# Shaping a minibinder against ribosomal protein bS20

The starting design is a helical minibinder of 82 residues, modelled with its first two helices lying against bS20, a protein of the bacterial small ribosomal subunit. Every structure here is a computation, as is every verdict on whether an edit helps, harms or spares binding; none is a measurement.

Target sequence: MTQVPEVIEIPNIRSAEKRMRQNEKRWRLNRTRKIALKSVIRQIRLHLASQDKESARSLLPELAQAADKAARHHTIHKNKASRIKSRWTKKVESL

Starting design: SDKDADELEDLLIDLFFALMASGADPKELVRIIDEFEDLMDGGPSPKMIKEVKKILDELEKKYKDPKIAKIIKKAKKALKKL

Structure prediction before any mutation:
Amino acid sequence: MTQVPEVIEIPNIRSAEKRMRQNEKRWRLNRTRKIALKSVIRQIRLHLASQDKESARSLLPELAQAADKAARHHTIHKNKASRIKSRWTKKVESL
Amino acid sequence: SDKDADELEDLLIDLFFALMASGADPKELVRIIDEFEDLMDGGPSPKMIKEVKKILDELEKKYKDPKIAKIIKKAKKALKKL
Repeated sequence: MTQVPEVIEIPNIRSAEKRMRQNEKRWRLNRTRKIALKSVIRQIRLHLASQDKESARSLLPELAQAADKAARHHTIHKNKASRIKSRWTKKVESL
Repeated sequence: SDKDADELEDLLIDLFFALMASGADPKELVRIIDEFEDLMDGGPSPKMIKEVKKILDELEKKYKDPKIAKIIKKAKKALKKL
């Protein structure tokens, strides 16, 4: 009748807590890596809003580098990196 | 989830381009999109969801373009999934 709470509950709790801490660390690392990509996108947005096609176009190589780096580090999926590059290039060129 | 947040970000980008095409004031457009990004950077929370929805509602009232309305409806759906 005596059911000793197995260390299983304690190890299971510690395992879940470890996964949560690792997920939080990964989220913060991914946020930091996204900052560079978001910064380039924000600069392109500012230039597009000002109708400055040439300045926006000059940032497209930087956008591609930041998107590819984010994908290489698994901050974003490679398909999202491709979509970001394609959508912003199309918009810049259509200005 | 990360997938739902990515969907919302994509829709906010679509909204930015649609607002530009409709002739929205560039200074207001930049301010509004920067506000969206600041709210999104804080991560999902009841406050973030409420404030993003408030901005979307204001844009829906101000801009009557059916394309903008369609994007806003999709963005509201994505927002609720967070």

On binder helix 1, Ile13, Phe16, Phe17 and Met20 cover a target patch formed by Arg45, Leu48, Trp88 and Lys91. On helix 2, Pro26, Val30 and Ile33 rest against the target's Ala49, Leu46 and Arg45, respectively. Acidic binder residues pair with the target's Lys80, Arg83 and Arg87 on one side and Lys38, Arg42 and Arg45 on the other.

Each design makes one edit to the baseline, the best design so far, and that edit is carried forward only if predicted binding improves.

## 1. A69Q

Problem: What follows from A69Q, which places a longer, polar side chain in binder helix 4?

Solution: The edit is predicted to impair binding. Ala69 has no lasting contact with the target, yet with Gln69 the complex cannot be modelled reliably. The contacts do not explain this, though an effect on the binder's own fold is possible.

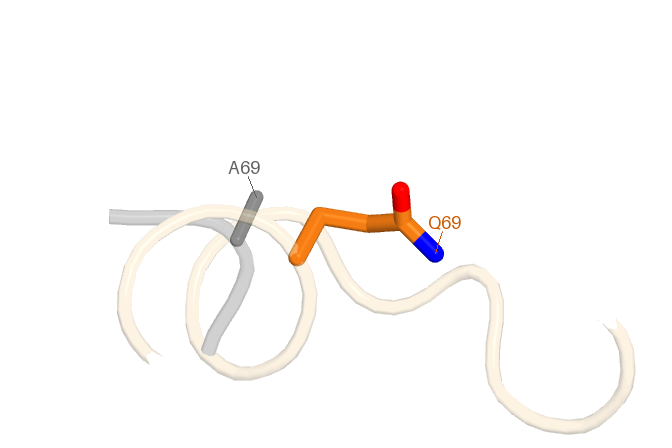
Close-up of A69Q with no target residue near enough to draw; in these close-ups the old side chain is gray, the new one orange and target residues blue. Dashes in these pictures mark polar contacts in a single prediction; the discussion ignores those that don't recur across predictions.

## 2. S22A

Problem: How does the design fare with S22A, which removes a hydroxyl group from binder helix 1?

Solution: Predicted binding improves, and this design becomes the baseline. Neither Ser22 nor Ala22 touches the target consistently, but binder Ile13 now leans on target Arg87. Alanine favors helices more than serine does, so it may act indirectly by steadying helix 1.

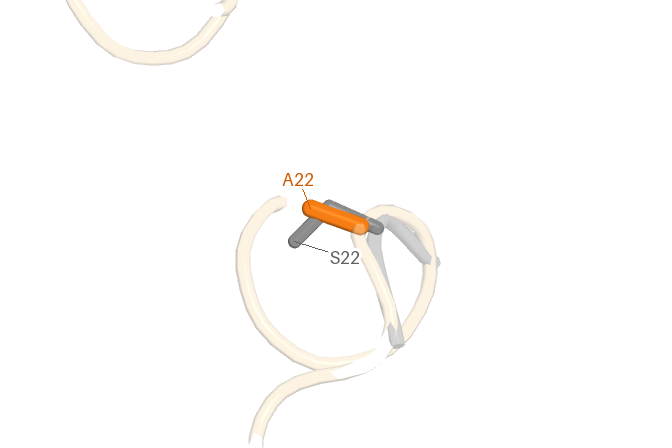
S22A, with the old binder laid onto the new pose and no target residue close enough to show.

## 3. P26D

Problem: What happens when P26D exchanges a proline for an acid in binder helix 2?

Solution: This is predicted to impair binding severely. Pro26 rests against target Ala49, whereas the Asp26 design finds no dependable placement. A methyl group suits proline's nonpolar ring but offers a carboxylate nothing to pair with, which may explain the loss.

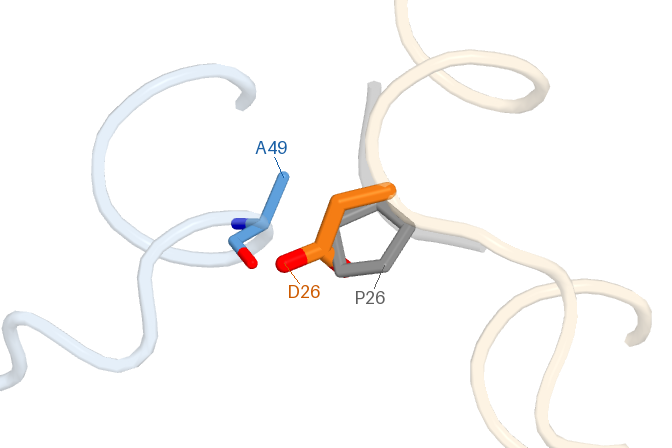
P26D beside target Ala49, with the variant laid onto the earlier design's pose.

## 4. F16Y

Problem: F16Y adds a hydroxyl to an aromatic ring in binder helix 1; what is the effect?

Solution: Predicted binding falls sharply. Phe16 nestles against target Arg45 and Trp88, and with Tyr16 the binder's position becomes uncertain. The site may lack room for the hydroxyl, or may bury it without a hydrogen-bonding partner.

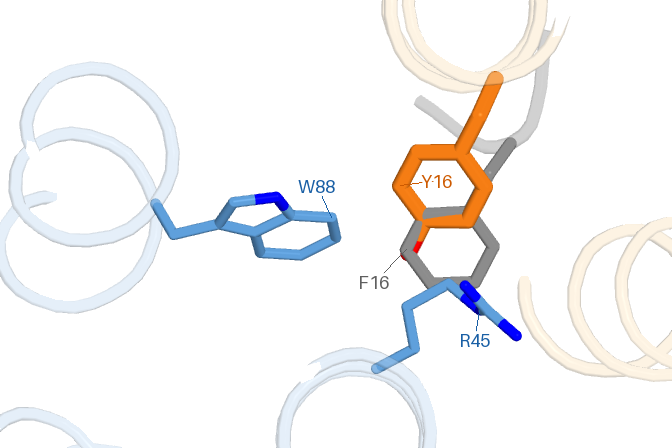
F16Y with target Arg45 and Trp88.

## 5. A5M

Problem: What does A5M do by lengthening a nonpolar side chain early in binder helix 1?

Solution: It is predicted to impair binding. In the baseline, Ala5 touches target Trp27, and Met5 does the same. The extra length finds no new partner, although the contacts alone do not show why the result is worse.

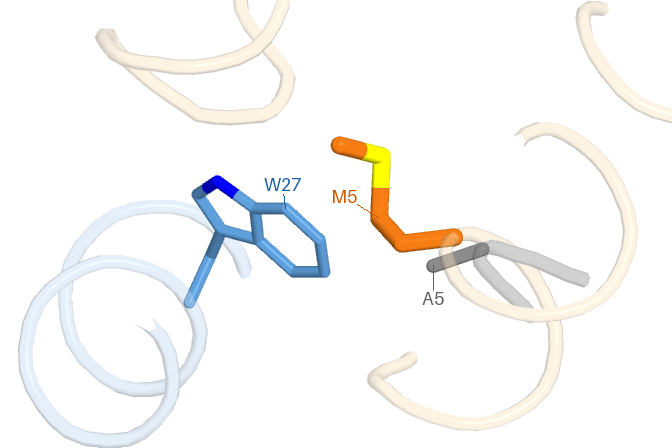
A5M next to target Trp27.

## 6. D2Q

Problem: How does D2Q, which trades an acid for an amide near the binder's N terminus, affect the design?

Solution: A large impairment of binding is predicted. Asp2 forms a salt bridge with target Arg26, and the Gln2 design yields no trustworthy model of the complex. Glutamine can make hydrogen bonds but is neutral, suggesting that charge matters here.

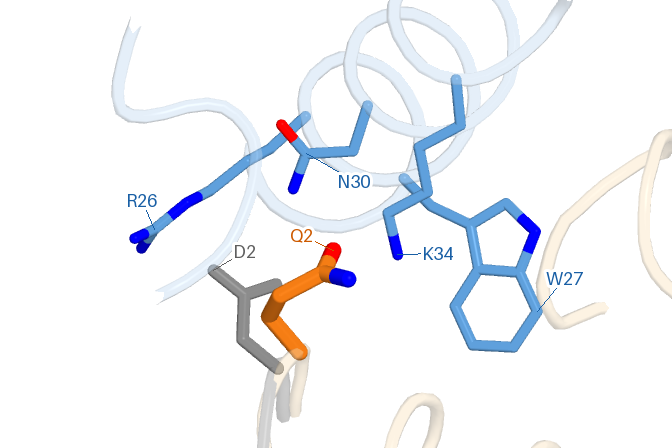
D2Q laid onto the earlier design's pose, with target Arg26, Trp27, Asn30 and Lys34.

## 7. A5T

Problem: What comes of A5T, which puts a branched, polar side chain in binder helix 1?

Solution: The design is predicted to bind less well. Thr5 fails to maintain the contact that Ala5 makes with target Trp27, even as binder Asp14 gains a salt bridge to target Lys91. Since methionine also does worse, this position may prefer a small side chain.

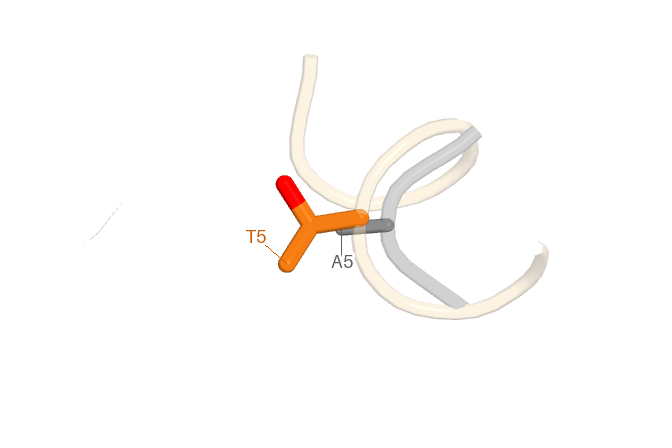
A5T, with the old binder laid onto the new pose and no target residue within drawing range.

## 8. D41A

Problem: D41A trims an acid to a methyl group late in binder helix 2; how does binding respond?

Solution: The edit is predicted to impair it greatly. Asp41 pairs with target Arg31 and Lys38, while the Ala41 design has no well-defined pose. Alanine cannot balance those positive charges, so this end of the helix probably loses an anchor.

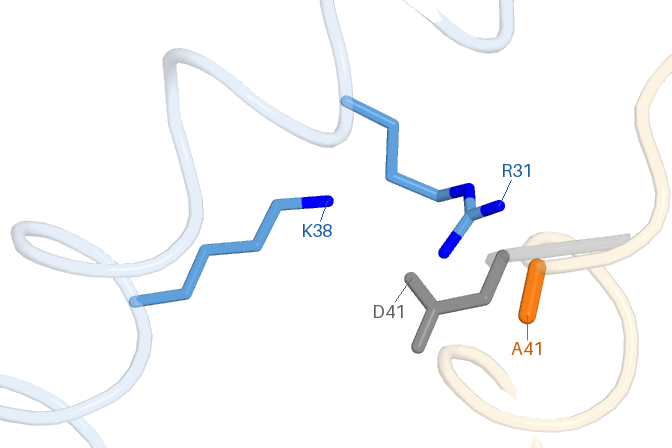
D41A with target Arg31 and Lys38.

## 9. D34P

Problem: What is the result of D34P, in the middle of binder helix 2?

Solution: Binding is predicted to suffer badly. Asp34 makes salt bridges to target Arg42 and Arg45; with Pro34, no convincing complex emerges. Proline both removes the charge and disrupts helical hydrogen bonding, and this design cannot separate those effects.

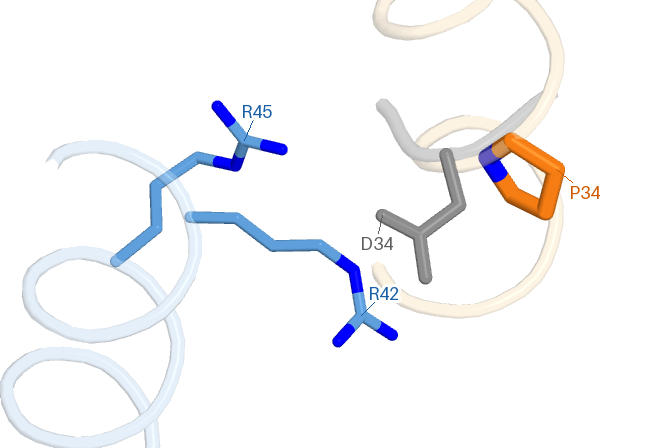
D34P laid onto the earlier design's pose, near target Arg42 and Arg45.

## 10. D41N

Problem: What happens when D41N replaces an acid in binder helix 2 with an amide of similar shape?

Solution: Predicted binding drops steeply. Asn41 cannot reproduce the ionic pairing of Asp41 with target Arg31 and Lys38, and the binder is no longer placed with confidence. Read alongside D41A, this suggests that shape and polarity cannot stand in for negative charge.

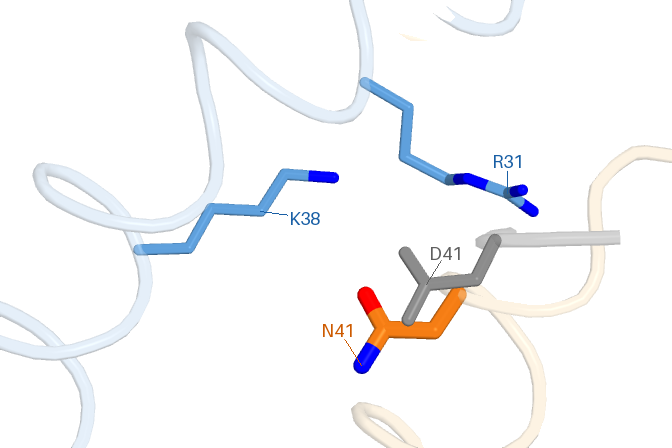
D41N beside target Arg31 and Lys38.

## 11. F17A

Problem: How does the design respond to F17A, which removes a ring from binder helix 1?

Solution: A severe loss of binding is predicted. Phe17 lies against target Leu48, Trp88 and Lys91, and the Ala17 design has no reliable docking arrangement. A methyl group is probably too small to span that surface, leaving a gap in the nonpolar center of the interface.

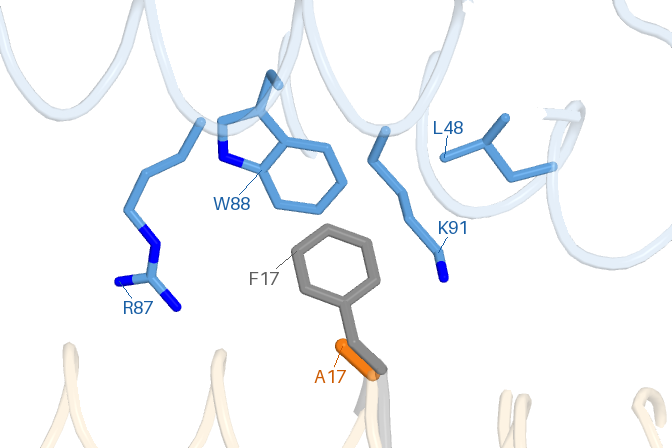
F17A laid onto the earlier design's pose, among target Leu48, Arg87, Trp88 and Lys91.

## 12. F16R

Problem: What does F16R do by replacing a ring in binder helix 1 with a long, positive side chain?

Solution: It is predicted to impair binding heavily. The fit of Phe16 against target Arg45 and Trp88 gives way to an unsettled pose. Arg16 may be repelled by target Arg45, but neutral tyrosine also fares badly, so the shared lesson seems to be that this site wants a fully nonpolar side chain.

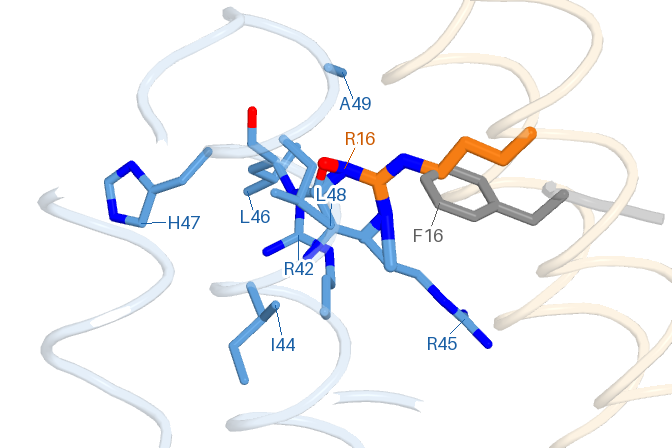
F16R with nearby target residues, including Arg42, Arg45, Leu46 and Leu48.

## 13. D34S

Problem: What follows from D34S, which gives binder helix 2 a small, neutral, polar residue?

Solution: The prediction is for much weaker binding. Ser34 lacks the charge with which Asp34 engages target Arg42 and Arg45, and the modelled complex becomes unreliable. Serine does not constrain the backbone as proline does, so the lost charge is the likeliest common cause.

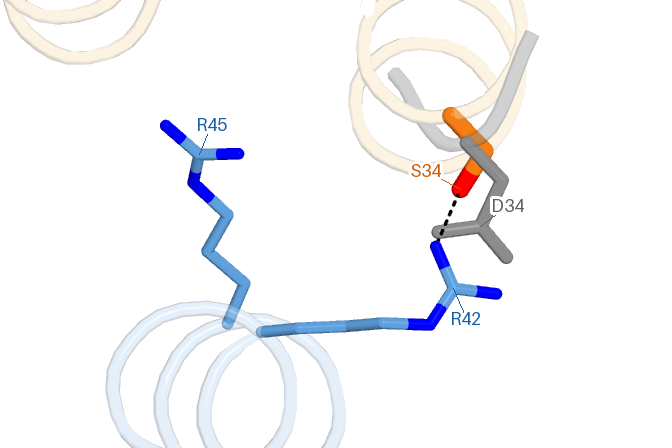
D34S with target Arg42 and Arg45.

## 14. D2S

Problem: How does D2S fare at the start of binder helix 1?

Solution: This edit is predicted to impair binding substantially. Ser2 cannot replace the salt bridge from Asp2 to target Arg26, and no clear pose results. Neither a short nor a long neutral side chain serves here, which again points to charge.

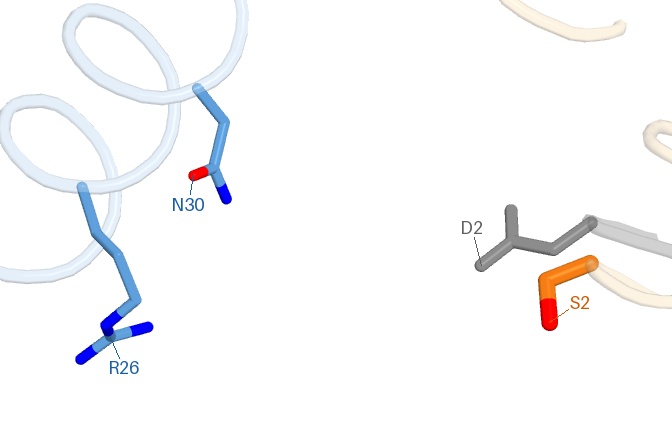
D2S near target Arg26 and Asn30.

## 15. P44L

Problem: What is the effect of P44L, in the binder loop after helix 2?

Solution: Predicted binding is far poorer. Pro44 sits against target Trp27, but the Leu44 design cannot be positioned with any certainty. Leucine is also nonpolar, so what matters may be proline's compact ring or the way it restrains the loop.

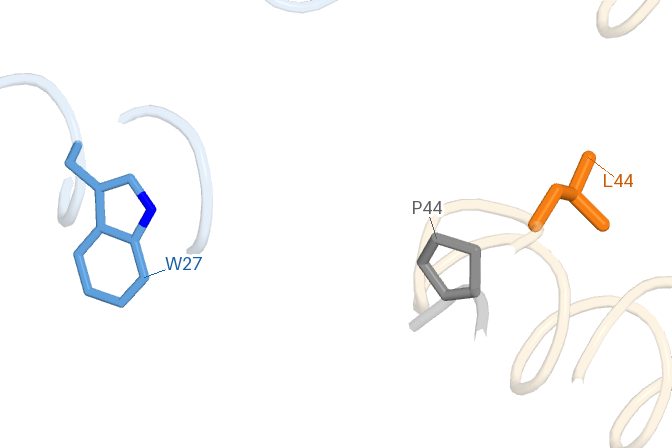
P44L beside target Trp27.

## 16. I33M

Problem: I33M swaps a branched side chain for a flexible one in binder helix 2; what changes?

Solution: The edit is predicted to improve binding, and it joins S22A in the baseline. Met33 lies against target Arg45, as Ile33 does. Elsewhere, binder Phe17 and Met20 reach target Leu95 and binder Asp14 pairs with target Lys91, while binder Ile13 lets go of target Arg87. Methionine's flexibility may allow the helices to settle more snugly over the nonpolar patch.

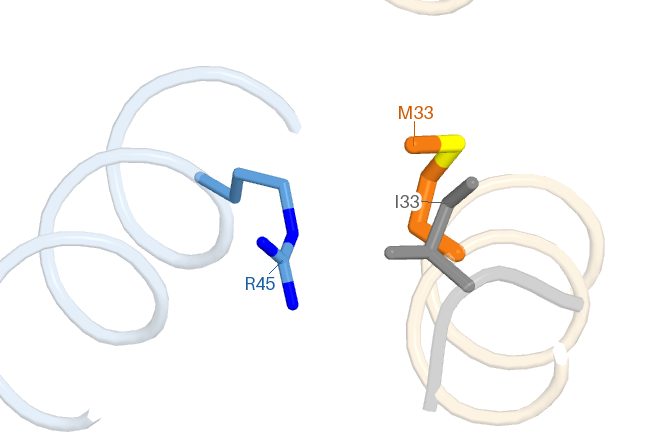
I33M against target Arg45.

## 17. D10L

Problem: What happens when D10L turns an acid in binder helix 1 into a nonpolar residue?

Solution: Binding is predicted to improve, so this design is the new baseline. Asp10 forms salt bridges with target Arg83 and Arg87, and also meets Arg87 through packing and a backbone hydrogen bond. Leu10 instead rests on target Arg83 and Ile84.

Binder Glu7 takes over from binder Asp6 in pairing with target Arg83, and binder Ile13 returns to target Arg87. Leucine plausibly extends the nonpolar contact while neighboring acids satisfy the arginines.

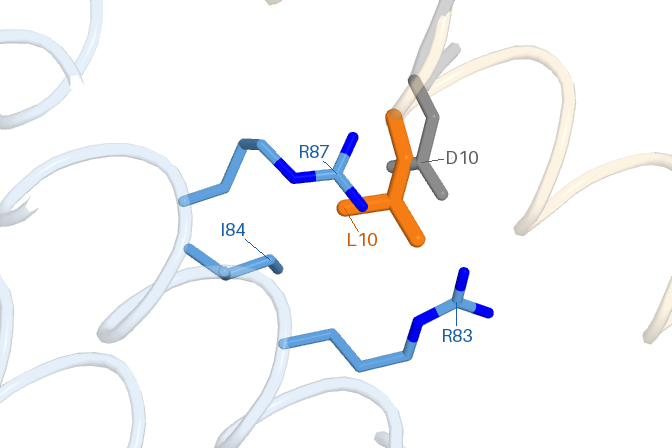
D10L with target Arg83, Ile84 and Arg87.

## 18. D41P

Problem: How does the design fare with D41P, near the end of binder helix 2?

Solution: The edit is predicted to impair binding severely. In this baseline Asp41 pairs with target Lys38, and with Pro41 the binding arrangement is left in doubt. Proline may distort the helix, but the feature it shares with alanine and asparagine is the missing charge.

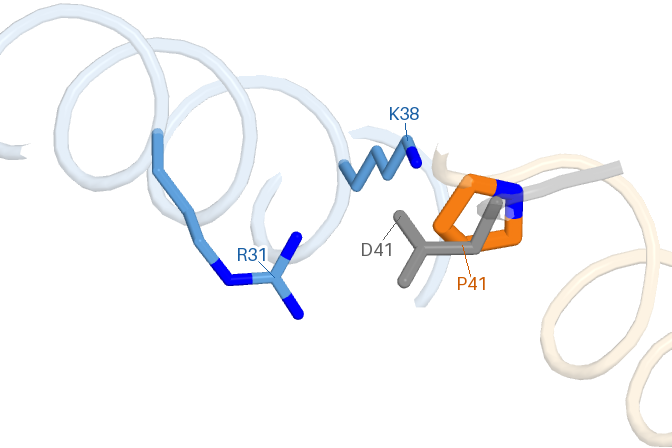
D41P laid onto the earlier design's pose, with target Arg31 and Lys38.

## What this target wants from a binder

The best design is the one from step 17, carrying S22A, I33M and D10L. It is predicted to bind far better than the starting design, and its interface is modelled with confidence.

Final design: SDKDADELELLLIDLFFALMAAGADPKELVRIMDEFEDLMDGGPSPKMIKEVKKILDELEKKYKDPKIAKIIKKAKKALKKL

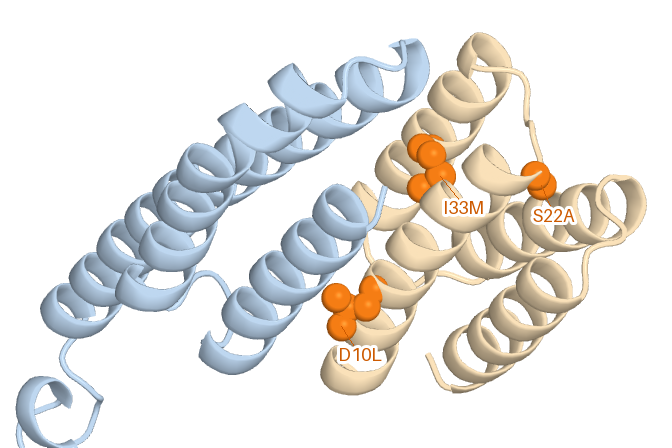
The whole final complex, with the target pale blue, the binder pale orange and side chains that differ from the start as orange spheres.

The predictions favor a nonpolar center. Binder Phe16 and Phe17 cover the target surface around Arg45, Leu48 and Trp88, accompanied by Ile13 and Met20. At the margins, the binder does well with Leu10 against target Ile84, Met33 along target Arg45 and Pro26 on target Ala49.

Around that center, the predictions favor acids facing the target's positive charges, especially binder Asp34 at target Arg42 and Arg45, and binder Asp41 at target Lys38. Leu10 shows that an acid can be spared, perhaps where nonpolar surface is within reach and other acids are nearby. Binder Asp2, Ala5 and Pro44 also appear worth keeping, although their contacts with target Arg26 and Trp27 are not among those of the final interface. Away from the target, alanine is preferred at binder positions 22 and 69.

On the binder, the predictions argue against adding polarity at position 16 or charge at 26, shrinking 17, enlarging 5, swapping Pro44 for leucine, and removing the negative charge at 2, 34 or 41.